Design review of a minibinder against a bacterial nucleoside 2-deoxyribosyltransferase

The target is a bacterial nucleoside 2-deoxyribosyltransferase.

Target sequence: MQLYLAARYSRRLELCKYRDELRAMGHVVQATWLDGQHQVSDTGAPLGNEGESLVEDDSSGDKAARLREKFALDDFDEVFDCDMLIAFTEPPRSAPNRGGRHVEMGIALGRGIPVVIVGSRENIFCWLPQVRYFYDWRDVKGWLERIAEDRRVPT

Starting binder: MSERQKATLRSLKTREERRAYLREVGSQPEFTLMDLIDFRRILREQGALDPSMFRVRNRFARRLARQQ

Here is the predicted structure of the unmutated complex.
Amino acid sequence: MQLYLAARYSRRLELCKYRDELRAMGHVVQATWLDGQHQVSDTGAPLGNEGESLVEDDSSGDKAARLREKFALDDFDEVFDCDMLIAFTEPPRSAPNRGGRHVEMGIALGRGIPVVIVGSRENIFCWLPQVRYFYDWRDVKGWLERIAEDRRVPT
Amino acid sequence: MSERQKATLRSLKTREERRAYLREVGSQPEFTLMDLIDFRRILREQGALDPSMFRVRNRFARRLARQQ
Repeated sequence: MQLYLAARYSRRLELCKYRDELRAMGHVVQATWLDGQHQVSDTGAPLGNEGESLVEDDSSGDKAARLREKFALDDFDEVFDCDMLIAFTEPPRSAPNRGGRHVEMGIALGRGIPVVIVGSRENIFCWLPQVRYFYDWRDVKGWLERIAEDRRVPT
Repeated sequence: MSERQKATLRSLKTREERRAYLREVGSQPEFTLMDLIDFRRILREQGALDPSMFRVRNRFARRLARQQ
């Protein structure tokens, strides 16, 4: 199954571990924001794990604008093409955020792509009947194994 | 989806036929989330994917999303 992972940028390294676990299970994980280059300064330099707290400004530099456009297109296409989106949410109102993960979840919902949330129901759309909720990442992995096993038995 | 079901889906020519087939197979208790993913993949390959077929208002979508 081809998966997209959405989370706040500060959790990138944690999500890299989850990506590696999913790949070991035989899934394709296509979420290139995990490579650490999608959050850039006004000059186009990668912002690392602090990026979510540092990037609120509109960039005026040509290089940064081109990189942001490229990464936005990449993120959009990766969400658009996935079989399932897994969103790692935060408690409601727990921190300022740019909202990128909410937009990604909205693209998936509008496309009828299955959406799973892990953590909290961070906004009202997390309450939609078609959204599957898990508190714990371990439960998501167990669930993914079960639905893959159902596929192996022809009827 | 079974190979027979996939072949049936690929043979459909109109939006109405595809919508009716999703309603038919999606109403079956055996229809799983993996089947929905397969259905979406086949329609995408054919350039026939209509997101409105998979809106939350569809009864099968609610059933597939239910917690254990």

Every structure and outcome here is a computed view of the interface, not a laboratory measurement.

The first variant is R44F/L64F, which puts aromatic rings in helices 3 and 4 of the binder. The starting design, for now the working design, cannot be placed reliably on the target, so neither old residue has known partners. The variant's predicted grip on the target is looser than before. Its own placement is also uncertain, leaving no contacts to explain the decline.

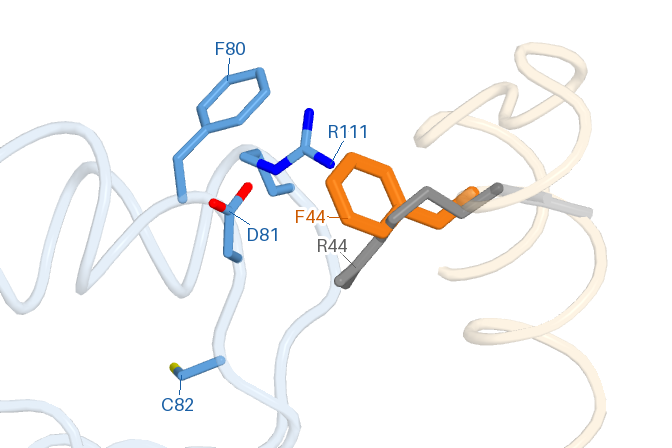
R44F is shown with the old side chain in gray, the new one in orange, and target residues F80, D81, C82 and R111 in blue. Only one of the repeated predictions is pictured each time, with dashes for its possible hydrogen bonds; only those that persist from model to model count as bonds in the text.

R44K/L64K puts lysine at the same two positions, keeping one positive charge and adding another. Benchmarked against the working design, it ranks lower for predicted binding. No dependable binding mode emerges, so neither rings nor lysines help at this pair of sites.

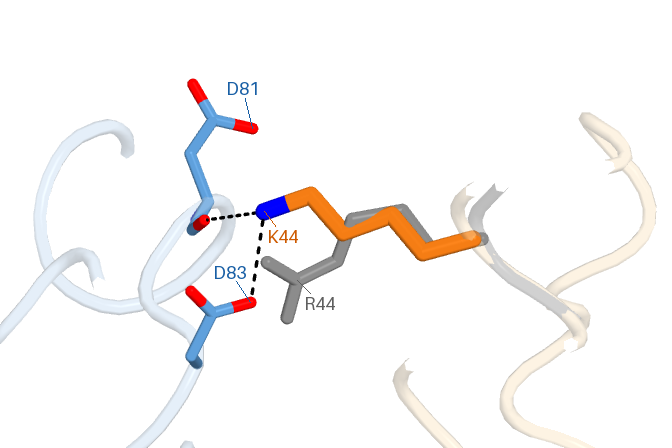
R44K is shown with target D81 and D83, the old binder superimposed on the new pose.

R40W/L64D trades an arginine in helix 3 for a bulky ring and makes the helix 4 leucine acidic. As far as predicted binding goes, the pair is detrimental. The binder still has no settled position, and the two effects cannot be separated.

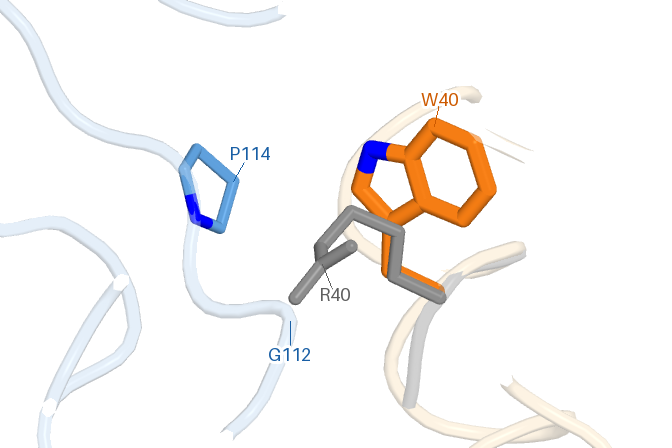
R40W is shown with target G112 and P114, the old binder superimposed on the new pose.

I37K/R44Y stays within helix 3, replacing a hydrophobic residue with a charged one and a charged residue with an aromatic one. Following these mutations, modelled binding is reduced. The complex is too uncertain to suggest why.

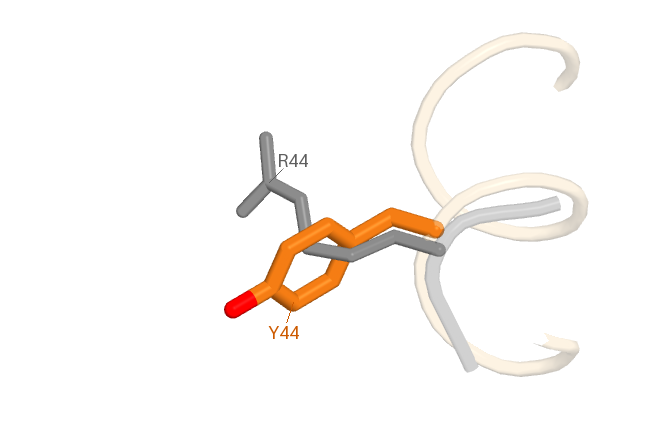
R44Y is shown with the old binder superimposed on the new pose and no target residue near enough to draw.

F54N/V56L/L64A shrinks two hydrophobic side chains in helix 4, making one polar, and enlarges a third. The binder bearing them is predicted to stick to the target less well than the working design. Lost hydrophobic surface could matter, but there is no trustworthy interface on which to check that idea.

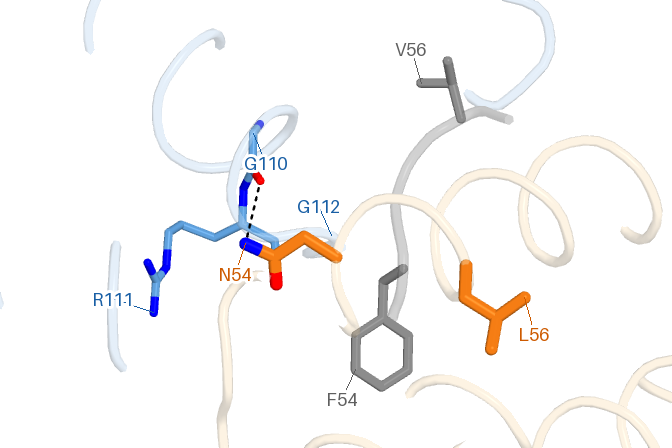
F54N and V56L are shown with target G110, R111 and G112, the old binder superimposed on the new pose.

F31M/A65L replaces a loop phenylalanine with flexible methionine and enlarges an alanine at the end of helix 4. The computed grip is looser than that of the working design. Again the placement is unresolved and offers no explanation. The starting sequence remains the working design.

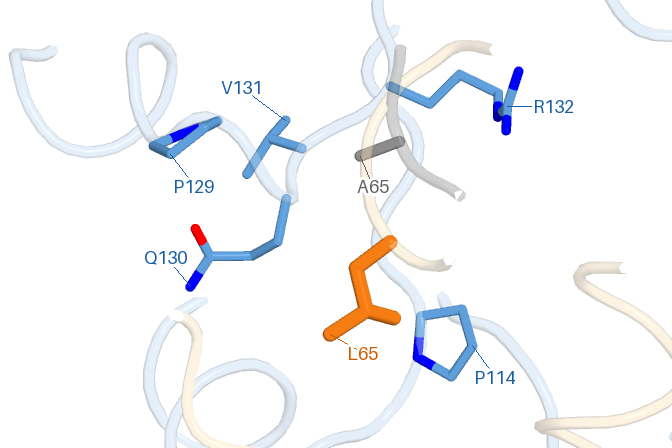
A65L is shown with target P114, P129, Q130, V131 and R132.

F54S/A65I changes both ends of helix 4, where neither old residue has assignable contacts. Set against the working design, this variant ranks far higher for predicted binding, and both mutations are carried forward. The binder now takes a defined position. Its S54 lies against target R111 and hydrogen bonds to the backbone of target G110 and R111. Its I65 nestles against target Q130, R132 and W143, with a hydrogen bond from its own backbone to R132. A small hydroxyl suits exposed backbone and a branched hydrocarbon suits a tryptophan surface, so the two plausibly anchor the helix together. Neither can take the credit alone.

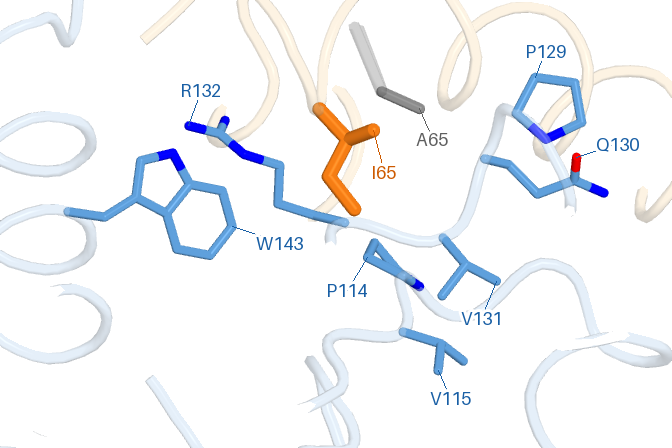
A65I is shown with target P114, V115, P129, Q130, V131, R132 and W143.

R19E/S54F reverses a charge in helix 2, where R19 has no lasting contact with the target, and removes the serine that bonds to the backbone of target G110 and R111. For predicted binding, this is strongly detrimental. The defined placement disappears even though I65 is retained. Losing the serine's hydrogen bonds may be costly in this background, although a contribution from R19E cannot be excluded.

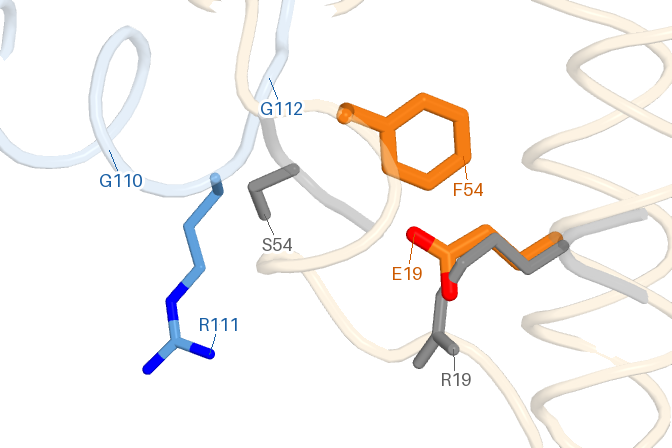
S54F and R19E are shown with target G110, R111 and G112, the variant superimposed on the earlier design's pose.

D38S removes a helix 3 aspartate that forms a salt bridge with target R151. Following this single mutation, predicted binding is enhanced, and it joins the working design. S38 makes no persistent target contact, but binder R44 gains a salt bridge with target D83. Giving up one ion pair may let helix 3 settle toward the target's acidic patch, so a modelled salt bridge is not always worth keeping.

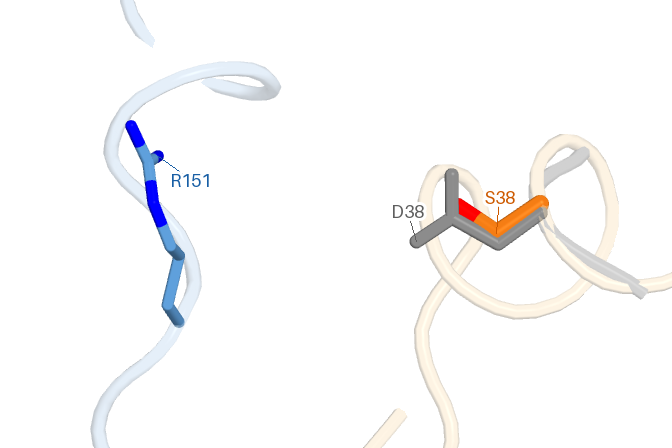
D38S is shown with target R151.

A61Y/R62L alters neighbours in helix 4. A61 only grazes target Q130, while R62 rests against target P129 and Q130 and hydrogen bonds to the latter. The binder bearing this pair is expected to stick far less well than the working design. It no longer has a reliable position. Leucine cannot replace the arginine's side-chain hydrogen bonding, and tyrosine may be too large for the space, so either could be responsible.

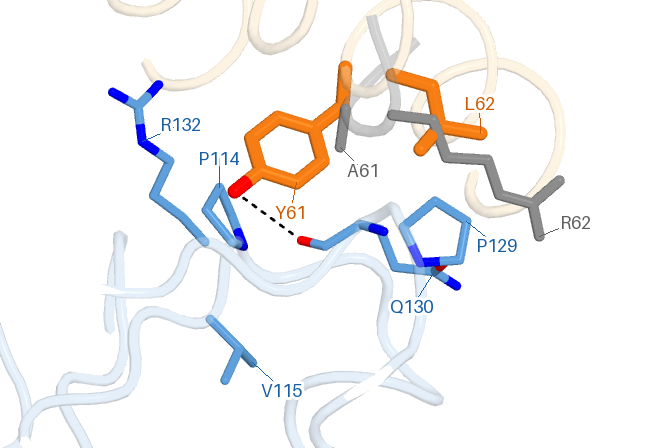
R62L and A61Y are shown with target P114, V115, P129, Q130 and R132.

M34I/I65V makes two conservative changes. M34, in helix 3, touches target I147, while I65 at this stage contacts target P114, Q130, R132 and W143. The variant's predicted grip is far looser than before. I34 reaches target M1 and R151 as well as I147, but V65 loses target P114 and W143 while keeping its backbone hydrogen bond. Also gone are the salt bridge from binder R44 to target D83, the bond from binder S54 to target G110, and the contact of binder R57 with target G112. The shorter valine may unseat the interface, though branching at position 34 could also shift it.

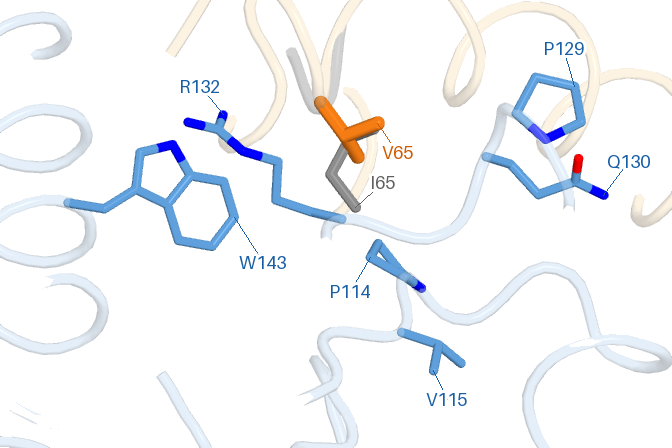
I65V is shown with target P114, V115, P129, Q130, R132 and W143.

In R44L/I65K/R66H, all the replaced residues face the target. R44 pairs with target D83 and bonds to the backbone of target D81, I65 occupies the site by target W143, and R66, in the binder's tail, bonds to the backbone of target P129 and V131. Compared with the working design, the variant ranks far lower for computed binding. Its placement becomes uncertain, probably because it strips out polar links while putting a charge into a packing site beside target R132.

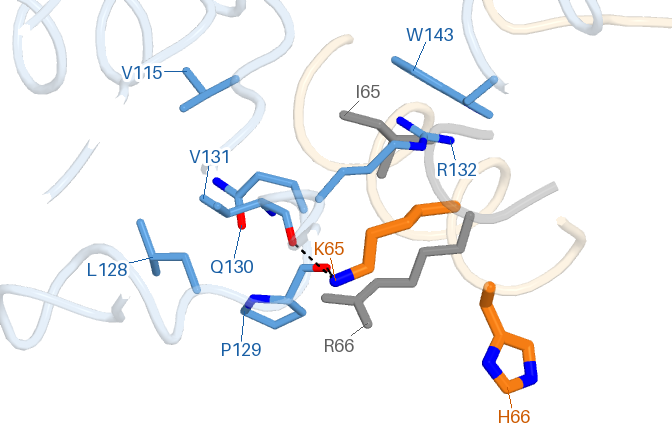
I65K and R66H are shown with target V115, L128, P129, Q130, V131, R132 and W143.

R19E/S54F/R57F combines an earlier pair with another helix 4 mutation. R19 has no regular target partner, S54 bonds to the backbone of target G110 and R111, and R57 leans on target G112. As far as predicted binding goes, the combination is beneficial, and all three mutations are kept. E19 still has no steady partner, F54 covers target G110 and R111, and F57 lies over target G112. In helix 3, binder R40 moves its hydrogen bonding from the backbone of target F80 and C82 to that of R111, and binder R44 exchanges its bond to the backbone of target D81 for a salt bridge with that residue.

Glycines leave backbone exposed for rings to lie against, and removing binder R57 may ease repulsion near target R111. R57F is thus a likely reason that R19E/S54F fares differently here, but D38S has also entered the background since that pair was first tried.

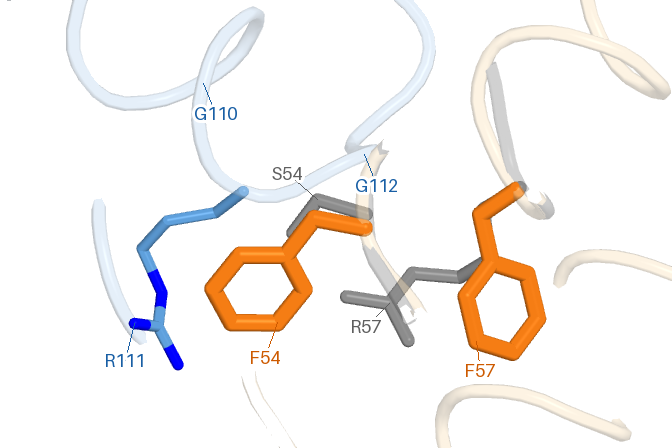
S54F and R57F are shown with target G110, R111 and G112.

S38D/F54R/I65R restores the aspartate where S38 has no steady partner, and puts arginines in place of F54, on target G110 and R111, and I65, on target Q130, R132 and W143. Following these mutations, modelled binding is sharply reduced. The binder loses its defined position. Each arginine replaces a hydrophobic contact beside a target arginine, which makes repulsion a likely cause, and S38D undoes an earlier gain.

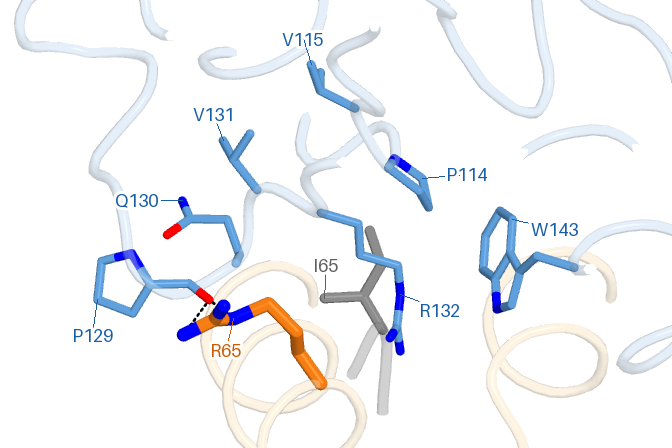
I65R is shown with target P114, V115, P129, Q130, V131, R132 and W143.

A61V/Q68D enlarges the alanine that brushes target Q130 and changes the binder's last residue, which touches target I147 and hydrogen bonds to target D150 and, through its own backbone, to target R146. The binder bearing both is predicted to stick better than the working design, and replaces it. V61 fits against target P114 and Q130, while D68 forms salt bridges with target R132 and R146. Filling a small gap and complementing a basic patch are both plausible gains, and their shares are unknown.

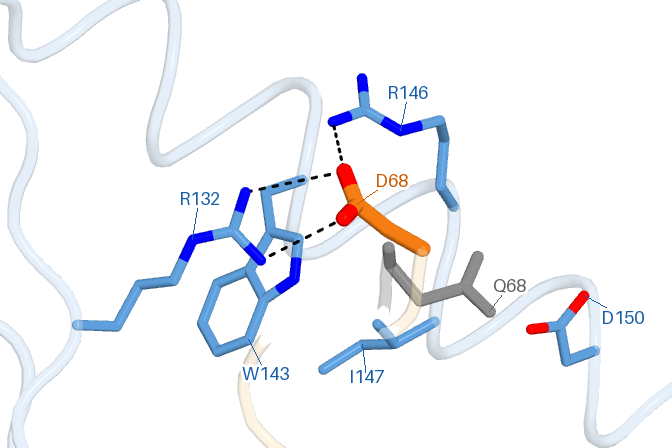
Q68D is shown with target R132, W143, R146, I147 and D150.

F54Y adds a hydroxyl to the ring lying on target G110 and R111. The predicted grip is about the same as before, so F54 stays. Y54 keeps those contacts and adds a hydrogen bond to target R111, which may do little more than replace bonds to water.

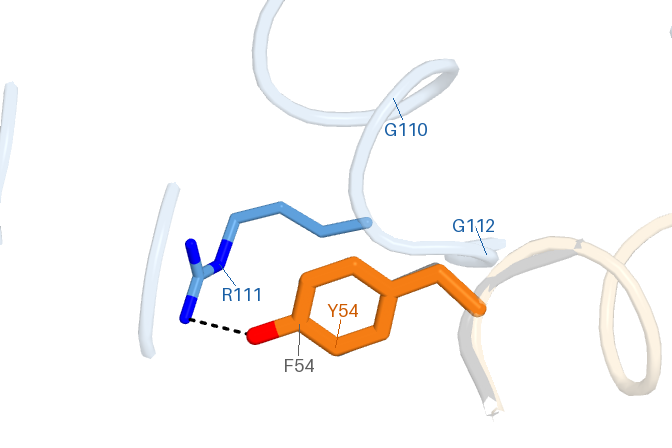
F54Y is shown with target G110, R111 and G112.

The best design overall is the one produced by A61V/Q68D. Relative to the start it carries R19E/D38S/R57F/A61V/A65I/Q68D, with position 54 back at phenylalanine. Its predicted binding is far better, and its interface is modelled with confidence.

Final binder: MSERQKATLRSLKTREEREAYLREVGSQPEFTLMDLISFRRILREQGALDPSMFRVFNRFVRRLIRQD

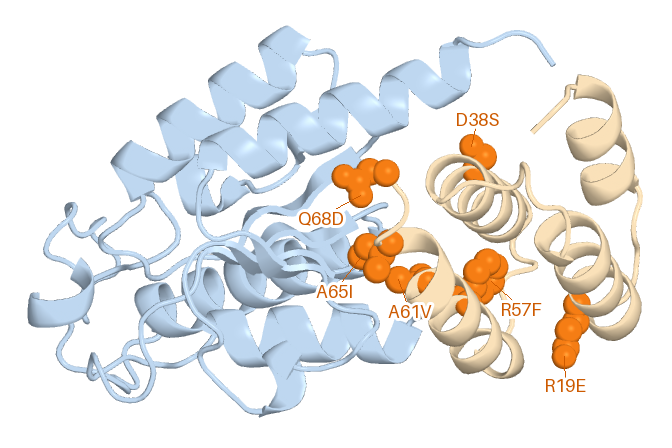
The whole final complex is shown with the target in pale blue, the binder in pale orange, and side chains that differ from the start as orange spheres.

The predictions favor a binder that lays the hydrophobic side of helix 4 across the target's G110 to P114 and P129 to R132 stretches. That means aromatic rings at binder positions 54 and 57 over the target's glycines, a compact residue such as valine at 61, and isoleucine at 65 reaching target W143. Serine also serves at 54 alongside R57, while tyrosine offers no clear gain over phenylalanine. Binder L33, M34 and I37 extend the hydrophobic contact from helix 3.

Around this core, the favored design matches the target's polar groups. Binder R41 and R44 pair with target D83, and binder D68 with target R132 and R146. Binder R40, N58 and R66 hydrogen bond to the target's backbone, binder R62 bonds to target Q130, and serine is preferred to aspartate at 38. The changes to avoid, all seen only in combination with others, are a positive charge at binder position 54 or 65, the shorter valine at 65, a bulky ring at 61, and loss of the arginines at 44, 62 and 66.